Reshaping a minibinder against a fimbrial protein

A tryptophan, the only one in the target sequence, sat in a loop at the site I want to show you, among tyrosines, a proline and many small residues. The target was a fimbrial protein from Chitinimonas arctica, possibly a single domain of it, and the binder was an 88-residue minibinder. All structures and binding outcomes here were computed, and none was measured.

The target sequence: MPTFGKTCIAQADTWVPLYTAGAGKAPTFNLNMVNCSAGVVTVGFAIGTAGVTNGDRLEFNTPLDPAGQISNVLERTGIQMSAGESIYVRASAANVVDARAYGYED

The starting design: SLKELRKYAKIMFKAFGKAIKNASGDEKEQYKQAAAHNKTYINQLLDSGESDKEYVEFLKQNEKLMKEDPEGFYKKIKQFYEDMRRRN

Modelled complex:
């Protein structure tokens, strides 16, 4: 499956867009987030239109264990979104969480 | 055209800059998220070489609003994306 977007989240507690579905698109995708740090961080995941508002959040302040521990990854699969929506990710610490969305844009 | 997309994108990001500068709290964050949403979409269009004709025309038709009422433009472009979502 091709990558829609990837990032290492650069700013703590900030919703960062990975990908926006264009007109006429109905993507199905998977999301992967990994804590690369030595400490616990929390992560968030949302789908919204021009921002994240109430009802858009799919994960919020979900703890991920330190790198090398078994619960250091968030994976969600088979997620659908509509045209005009963006995938947003968030982390409690800067520069330690990698996020990737990948899938099909049919 | 991509030339038009680049032109109106510049005007739009100046408008978001003004709205962000004048806002505080949750409203400022909402404008930042809307700006990031549009930047992500425009970069995807430029990378693919495709111009979303409806999107470019929307920006063109709202050039005056972007310059004169950036906060009002934010509301209008958010509705534009919601309308796009509802059509699909």
């Amino acid at each position: 499956m091709p990558t829609f977007g990837k990032t290492c989240i650069a700013q703590a507690d900030t919703w960062v867009p990975l990908y926006t579905a264009g007109a006429g698109k109905a993507p199905t995708f998977n999301l992967n987030m990994v804590n690369c740090s030595a400490g616990v961080v929390t992560v968030g995941f949302a789908i919204g239109t021009a921002g994240v508002t109430n009802g858009d959040r799919l994960e919020f302040n979900t703890p991920l264990d330190p790198a090398g521990q078994i619960s250091n990854v968030l994976e969600r699969t088979g997620i659908q979104m509509s045209a005009g929506e963006s995938i947003y990710v968030r982390a409690s610490a800067a520069n330690v969480v990698d996020a990737r969305a990948y899938g099909y844009e049919d | 055209s991509l030339k038009e997309l680049r032109k109106y994108a510049k005007i739009m990001f100046k408008a978001f800059g003004k709205a962000i500068k004048n806002a505080s709290g949750d409203e400022k964050e909402q404008y930042k998220q809307a700006a990031a949403h549009n930047k992500t979409y425009i970069n995807q269009l430029l990378d693919s070489g495709e111009s979303d004709k409806e999107y470019v025309e929307f920006l063109k038709q709202n050039e005056k609003l972007m310059k004169e009422d950036p906060e009002g433009f934010y509301k209008k472009i958010k509705q534009f994306y919601e309308d796009m979502r509802r059509r699909n």

The binder met the target mainly through its second helix, including positions 33 to 44, and its fourth, including positions 78 to 85. Each step began from the best design so far, which I'll call the parent.

We began with T to M at position 40, in the second helix, where threonine rested against the target's P17 and Y19. The way I read the prediction, this was a loss for binding, and the parent stayed. The variant could not be placed reliably on the target, so I can only suggest that methionine was too long for this spot.

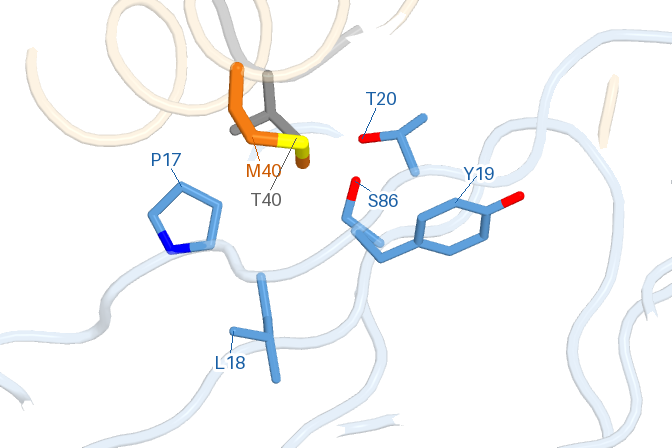
T to M at position 40 near target P17 and Y19, with the old side chain gray, the new one orange and target residues blue. The close-ups each come from a single predicted structure, whose polar contacts are dashed; the description keeps to bonds found in a majority of the models.

Next came M to S at position 84, in the fourth helix, where methionine lay against the target's A23, A83 and G84. Should this replacement be made, the prediction ran, recognition of the target would deteriorate. It was dropped. No dependable bound structure emerged, but serine was probably too small and polar to cover that patch.

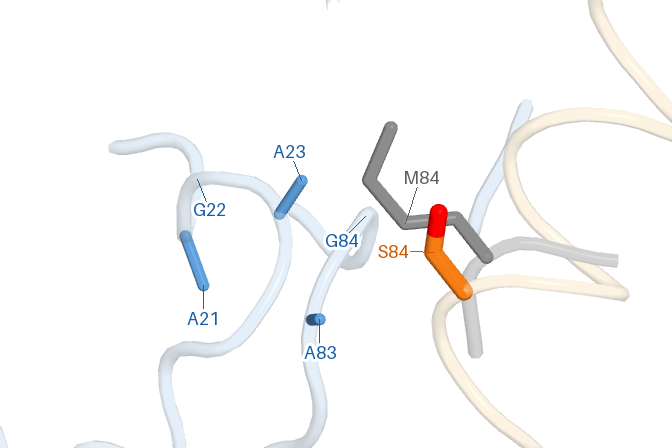
M to S at position 84, near target A23, A83 and G84.

The next step paired T to V at position 40 with R to S at position 85. The threonine touched target P17 and Y19, while the arginine, in the fourth helix, touched target S82 and E85 and shared a backbone-to-backbone hydrogen bond with A83. The predicted affinity far exceeded the parent's, and both replacements were carried forward.

Valine kept threonine's partners, and serine kept only the backbone bond. Elsewhere, binder K78 gained contact with target A50, binder E82 lost its hydrogen bond to target T49, and binder N88 left target A83. Valine, shaped like threonine but nonpolar, plausibly suited the proline and tyrosine rings, though neither replacement was tested alone.

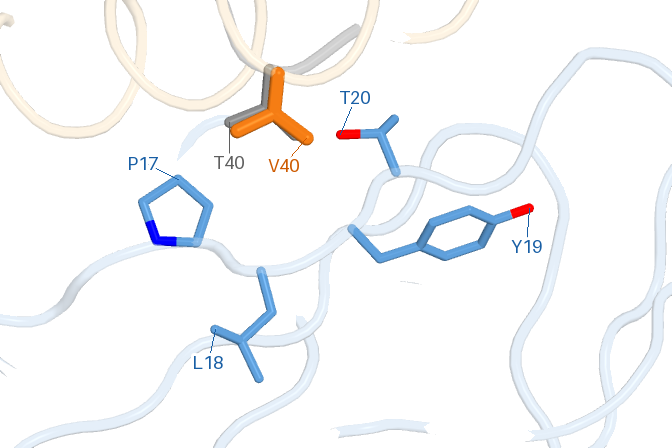
T to V at position 40, near target P17 and Y19.

Then came E to H at position 82, where the fourth helix's glutamate leaned on target T49. As I saw it, this was a large predicted loss for binding, and glutamate stayed. The modelled complex was too uncertain to interpret, although the negative charge may have mattered.

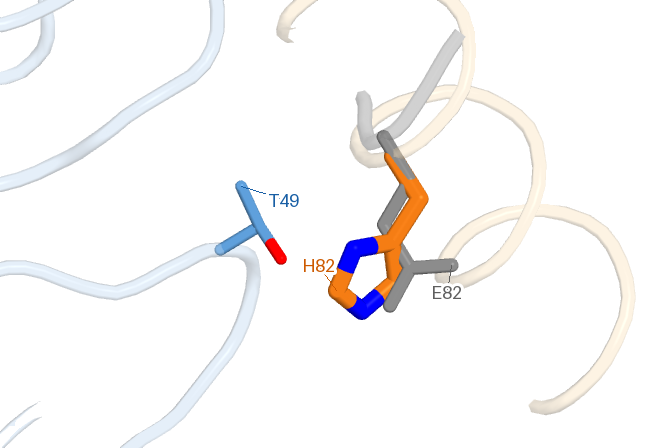
E to H at position 82, beside target T49.

In the second helix, E to K at position 29 came together with Q to E at position 30. The glutamate only grazed target T14, and the glutamine hydrogen-bonded to the backbone of target V52. Were both made, recognition was expected to deteriorate sharply, so neither was kept. There was no trustworthy complex to inspect. Glutamate cannot donate a hydrogen bond as glutamine can, but the charge reversal next door could equally have been responsible.

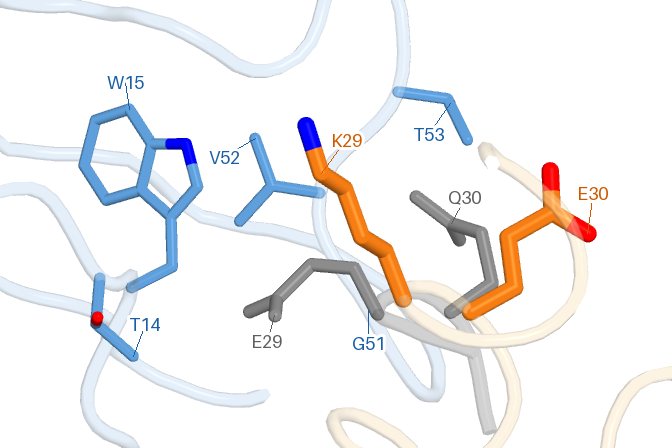
E to K at position 29 and Q to E at position 30, near target T14, W15 and V52.

The following step was Y to W at position 81, in the fourth helix, where tyrosine sat against target T49 and G84. The computed affinity exceeded that of the parent, and this became the new parent. Tryptophan kept G84 and touched target T20 in place of T49. Binder H37, meanwhile, gave up its contacts with target T49 and E85 and its bond to the G84 backbone. I suspect the broader ring filled the space well enough to outweigh those losses.

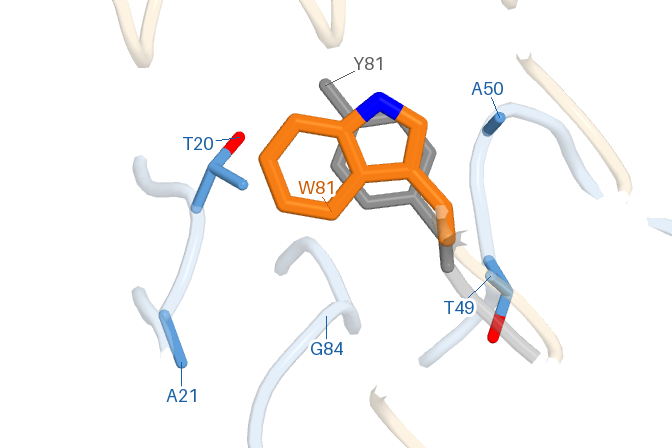
Y to W at position 81, near target T20, T49 and G84.

Then we had A to S at position 35, a second-helix alanine with no lasting contact with the target. The way I saw it, this was a predicted gain for binding, and serine joined the parent. It made no consistent contact either, so the interface did not explain the result.

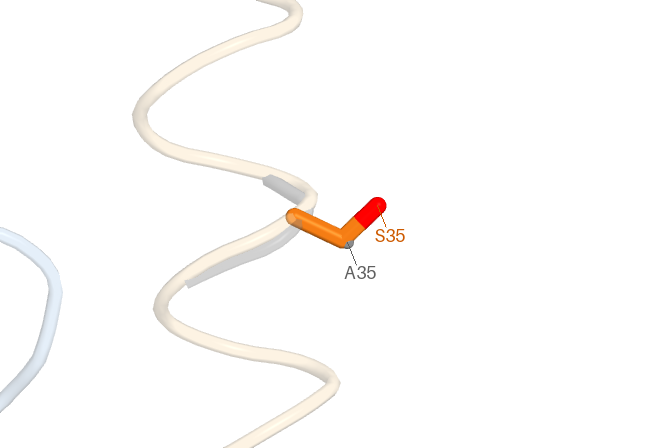
A to S at position 35, with no target residue close enough to draw.

Next was H to N at position 37, in the second helix. The histidine nestled against target T20 and A50, with backbone hydrogen bonds involving both and another bond to target S86. Should asparagine go in, recognition was predicted to deteriorate greatly, so histidine stayed. Asparagine touched and hydrogen-bonded to target Y88 instead. Binder Q33 lost its bond to that tyrosine, binder A34 left target A50, and binder K78 lost its bond to target T49. The shorter amide apparently could not reproduce the ring's reach and bonding geometry.

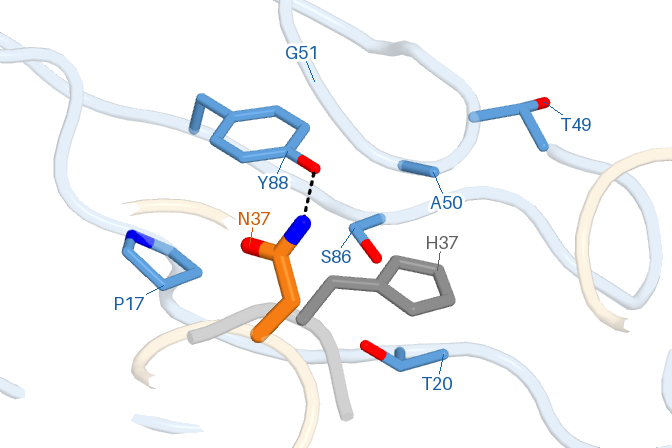
H to N at position 37, near target T20, A50, S86 and Y88.

Another step made M to R at position 84, where methionine by now covered target G22, A23, A83 and G84. The modelled affinity trailed the parent's by a wide margin, and the replacement was discarded. Arginine held only the alanines. Binder W81 shifted from target T20 to A50, and binder Y41 lost target G22. A charged tip probably sat poorly on this uncharged patch and disturbed its neighbours.

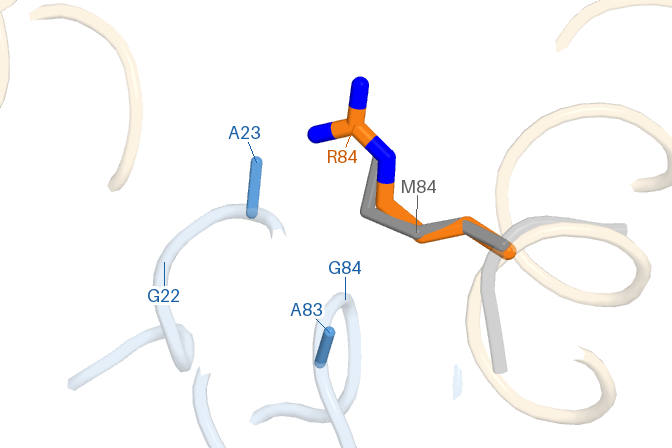
M to R at position 84, near target G22, A23, A83 and G84.

Then came H to I at position 37, replacing the histidine that engaged target T20, A50 and S86. To my eye, the prediction was a heavy loss for binding, and the parent stood. Isoleucine touched target P17, A50 and Y88 without hydrogen bonding, while binder Q33 lost its contact with target G51 and its bonds to V52 and Y88. Nonpolar contact seemed a poor substitute for the polar network.

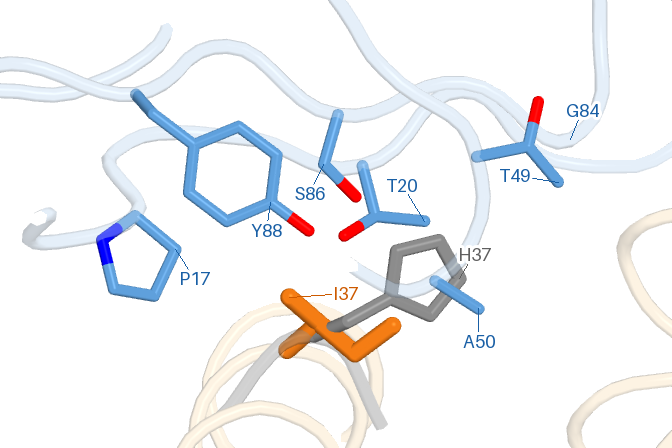
H to I at position 37, near target P17, A50 and Y88.

With E to I at position 82, we returned to the glutamate lying against target T49. Were this replacement made, recognition was expected to fall steeply, and it was set aside. Isoleucine still touched T49, and binder H37 now did too, so the contacts offered little explanation. As with histidine here, losing the charge was one possibility.

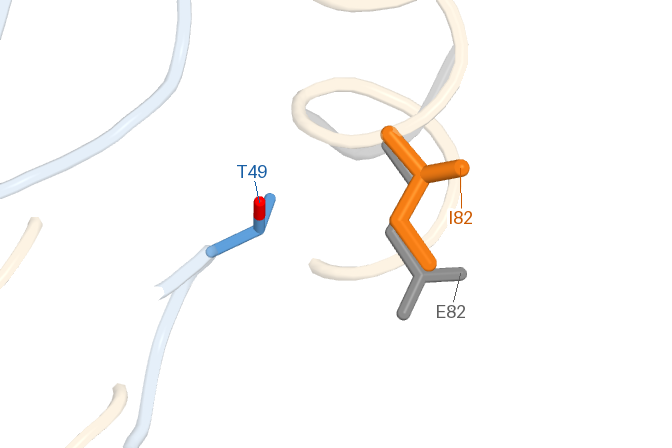
E to I at position 82, beside target T49.

The next replacement was H to F at position 37, exchanging the ring beside target T20, A50 and S86 for another. The predicted affinity fell far short of the parent's, and histidine remained. Phenylalanine touched target P17 and A50 but made no hydrogen bonds, and binder Q33, A34 and K78 lost the same interactions as with asparagine. I inferred that this position needed a compact ring and polar atoms together.

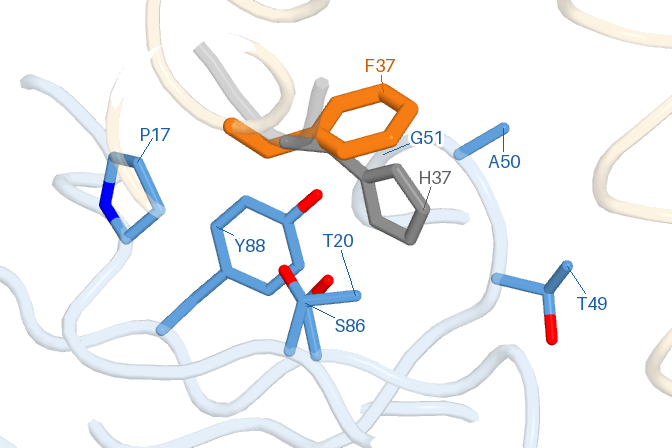
H to F at position 37, near target P17, T20, A50 and S86.

Then we had W to H at position 81, where tryptophan spanned target T20 and G84. As I read it, this was a large computed loss for binding, so tryptophan stayed. Histidine kept only G84, although binder H37 picked up target T49 and binder K78 picked up target A50. The smaller ring was probably unable to bridge the gap.

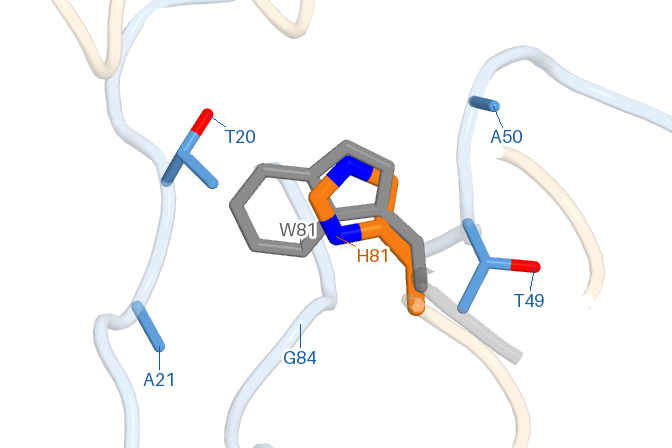
W to H at position 81, near target T20 and G84.

Next came K to E at position 78, a fourth-helix lysine that hydrogen-bonded to the backbone of target T49. Should the charge be reversed, recognition was predicted to deteriorate markedly, and lysine was retained. Glutamate found no stable partner on the target. Binder A34 left target A50 and binder E82 left T49, though binder H37 gained that contact. Lysine likely donated its bond to a backbone carbonyl, which a carboxylate cannot do.

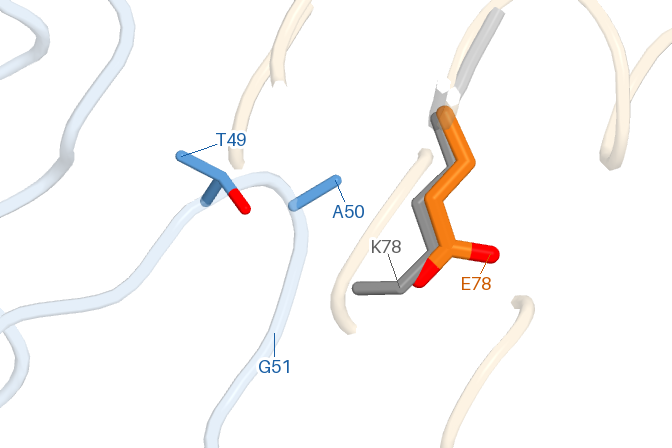
K to E at position 78, near target T49, A50 and G51.

Another step made W to I at position 81, again replacing the ring against target T20 and G84. The expected affinity lay far below the parent's, and the replacement was dropped. No bound arrangement could be trusted, but a short, branched side chain presumably lacked the broad face of tyrosine or tryptophan.

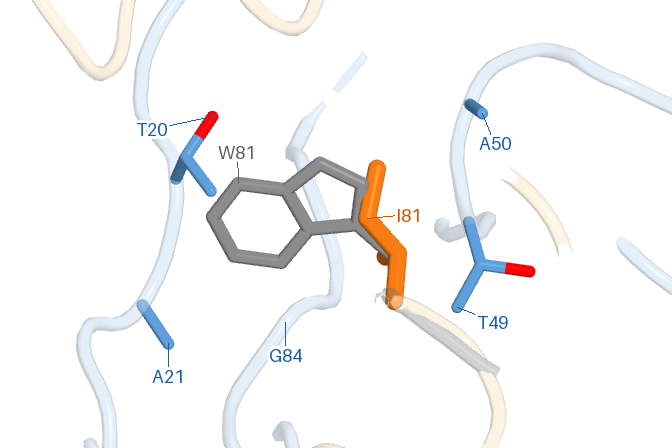
W to I at position 81, near target T20, T49 and G84.

Then came M to F at position 84, on the patch formed by target G22, A23, A83 and G84. The way I saw the prediction, this was a loss for binding, and methionine stayed. Phenylalanine reached the same residues, while binder W81 gained target A50 and binder Y41 lost target G22. Perhaps a rigid ring fitted among its neighbours less easily than a flexible chain.

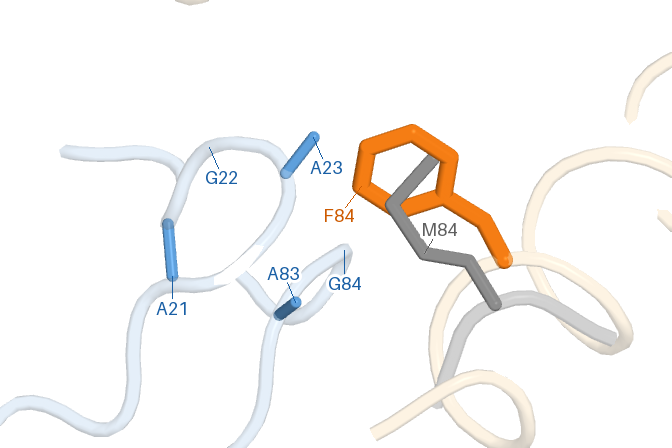
M to F at position 84, near target G22, A23, A83 and G84.

The next step combined V to K at position 40 with M to V at position 84. The parent's valine touched target P17 and Y19, and its methionine covered target G22, A23, A83 and G84. The computed affinity trailed the parent's badly, and neither was kept. Lysine held P17 and Y19 and added target L18, while the new valine missed the glycines. Binder W81 lost target T20, and binder N88 regained target A83. A long, charged chain on the rings or a shortened reach at 84 could each have hurt, and this step could not separate them.

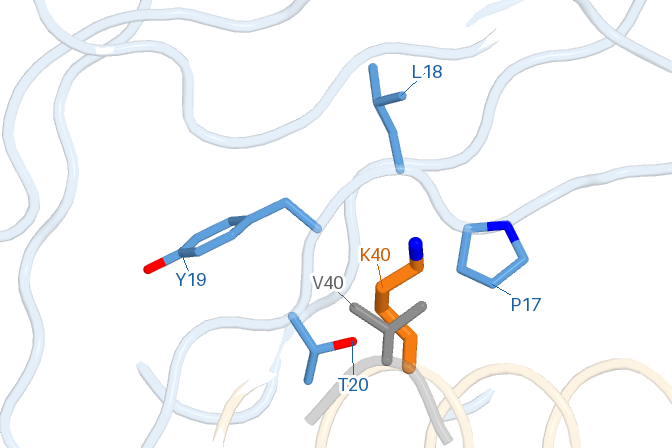
V to K at position 40, near target P17, L18 and Y19.

The best design overall therefore carried A to S at position 35, T to V at position 40, Y to W at position 81 and R to S at position 85. It was predicted to bind far better than the start, with a confidently modelled interface.

Its sequence: SLKELRKYAKIMFKAFGKAIKNASGDEKEQYKQASAHNKVYINQLLDSGESDKEYVEFLKQNEKLMKEDPEGFYKKIKQFWEDMSRRN

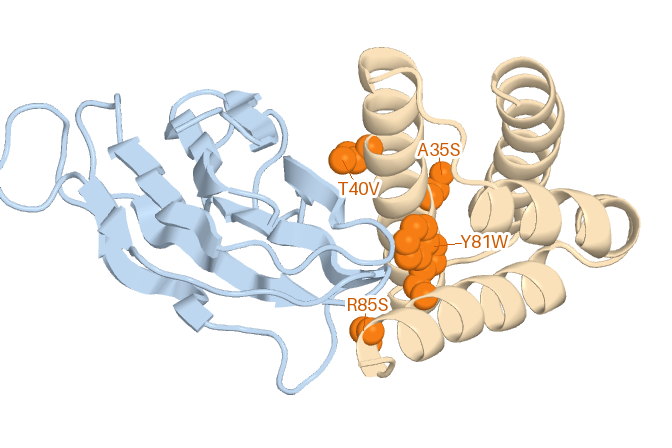
The whole final complex, with the target pale blue, the binder pale orange and the side chains that differ from the start as orange spheres.

So what did this target want from a binder? On the second helix, the predictions favored histidine at 37, engaging target T20, A50 and S86, and a compact residue at 40 against target P17 and Y19. Valine there did well together with serine at 85, and serine at 35 helped for reasons unknown. Binder glutamines at 30, 33 and 44 bonded to the target's backbone, and binder A34, A36 and Y41 added packing, though none was tested alone.

On the fourth helix, the predictions favored a lysine donor at 78, a broad tryptophan ring at 81, glutamate at 82 and a flexible, nonpolar methionine at 84. They argued against long side chains at 40, small ones at 81, an acid at 78 or the loss of one at 82, and short, charged or rigid ones at 84. And at 37, they strongly disfavored trading histidine for an amide or a purely nonpolar side chain.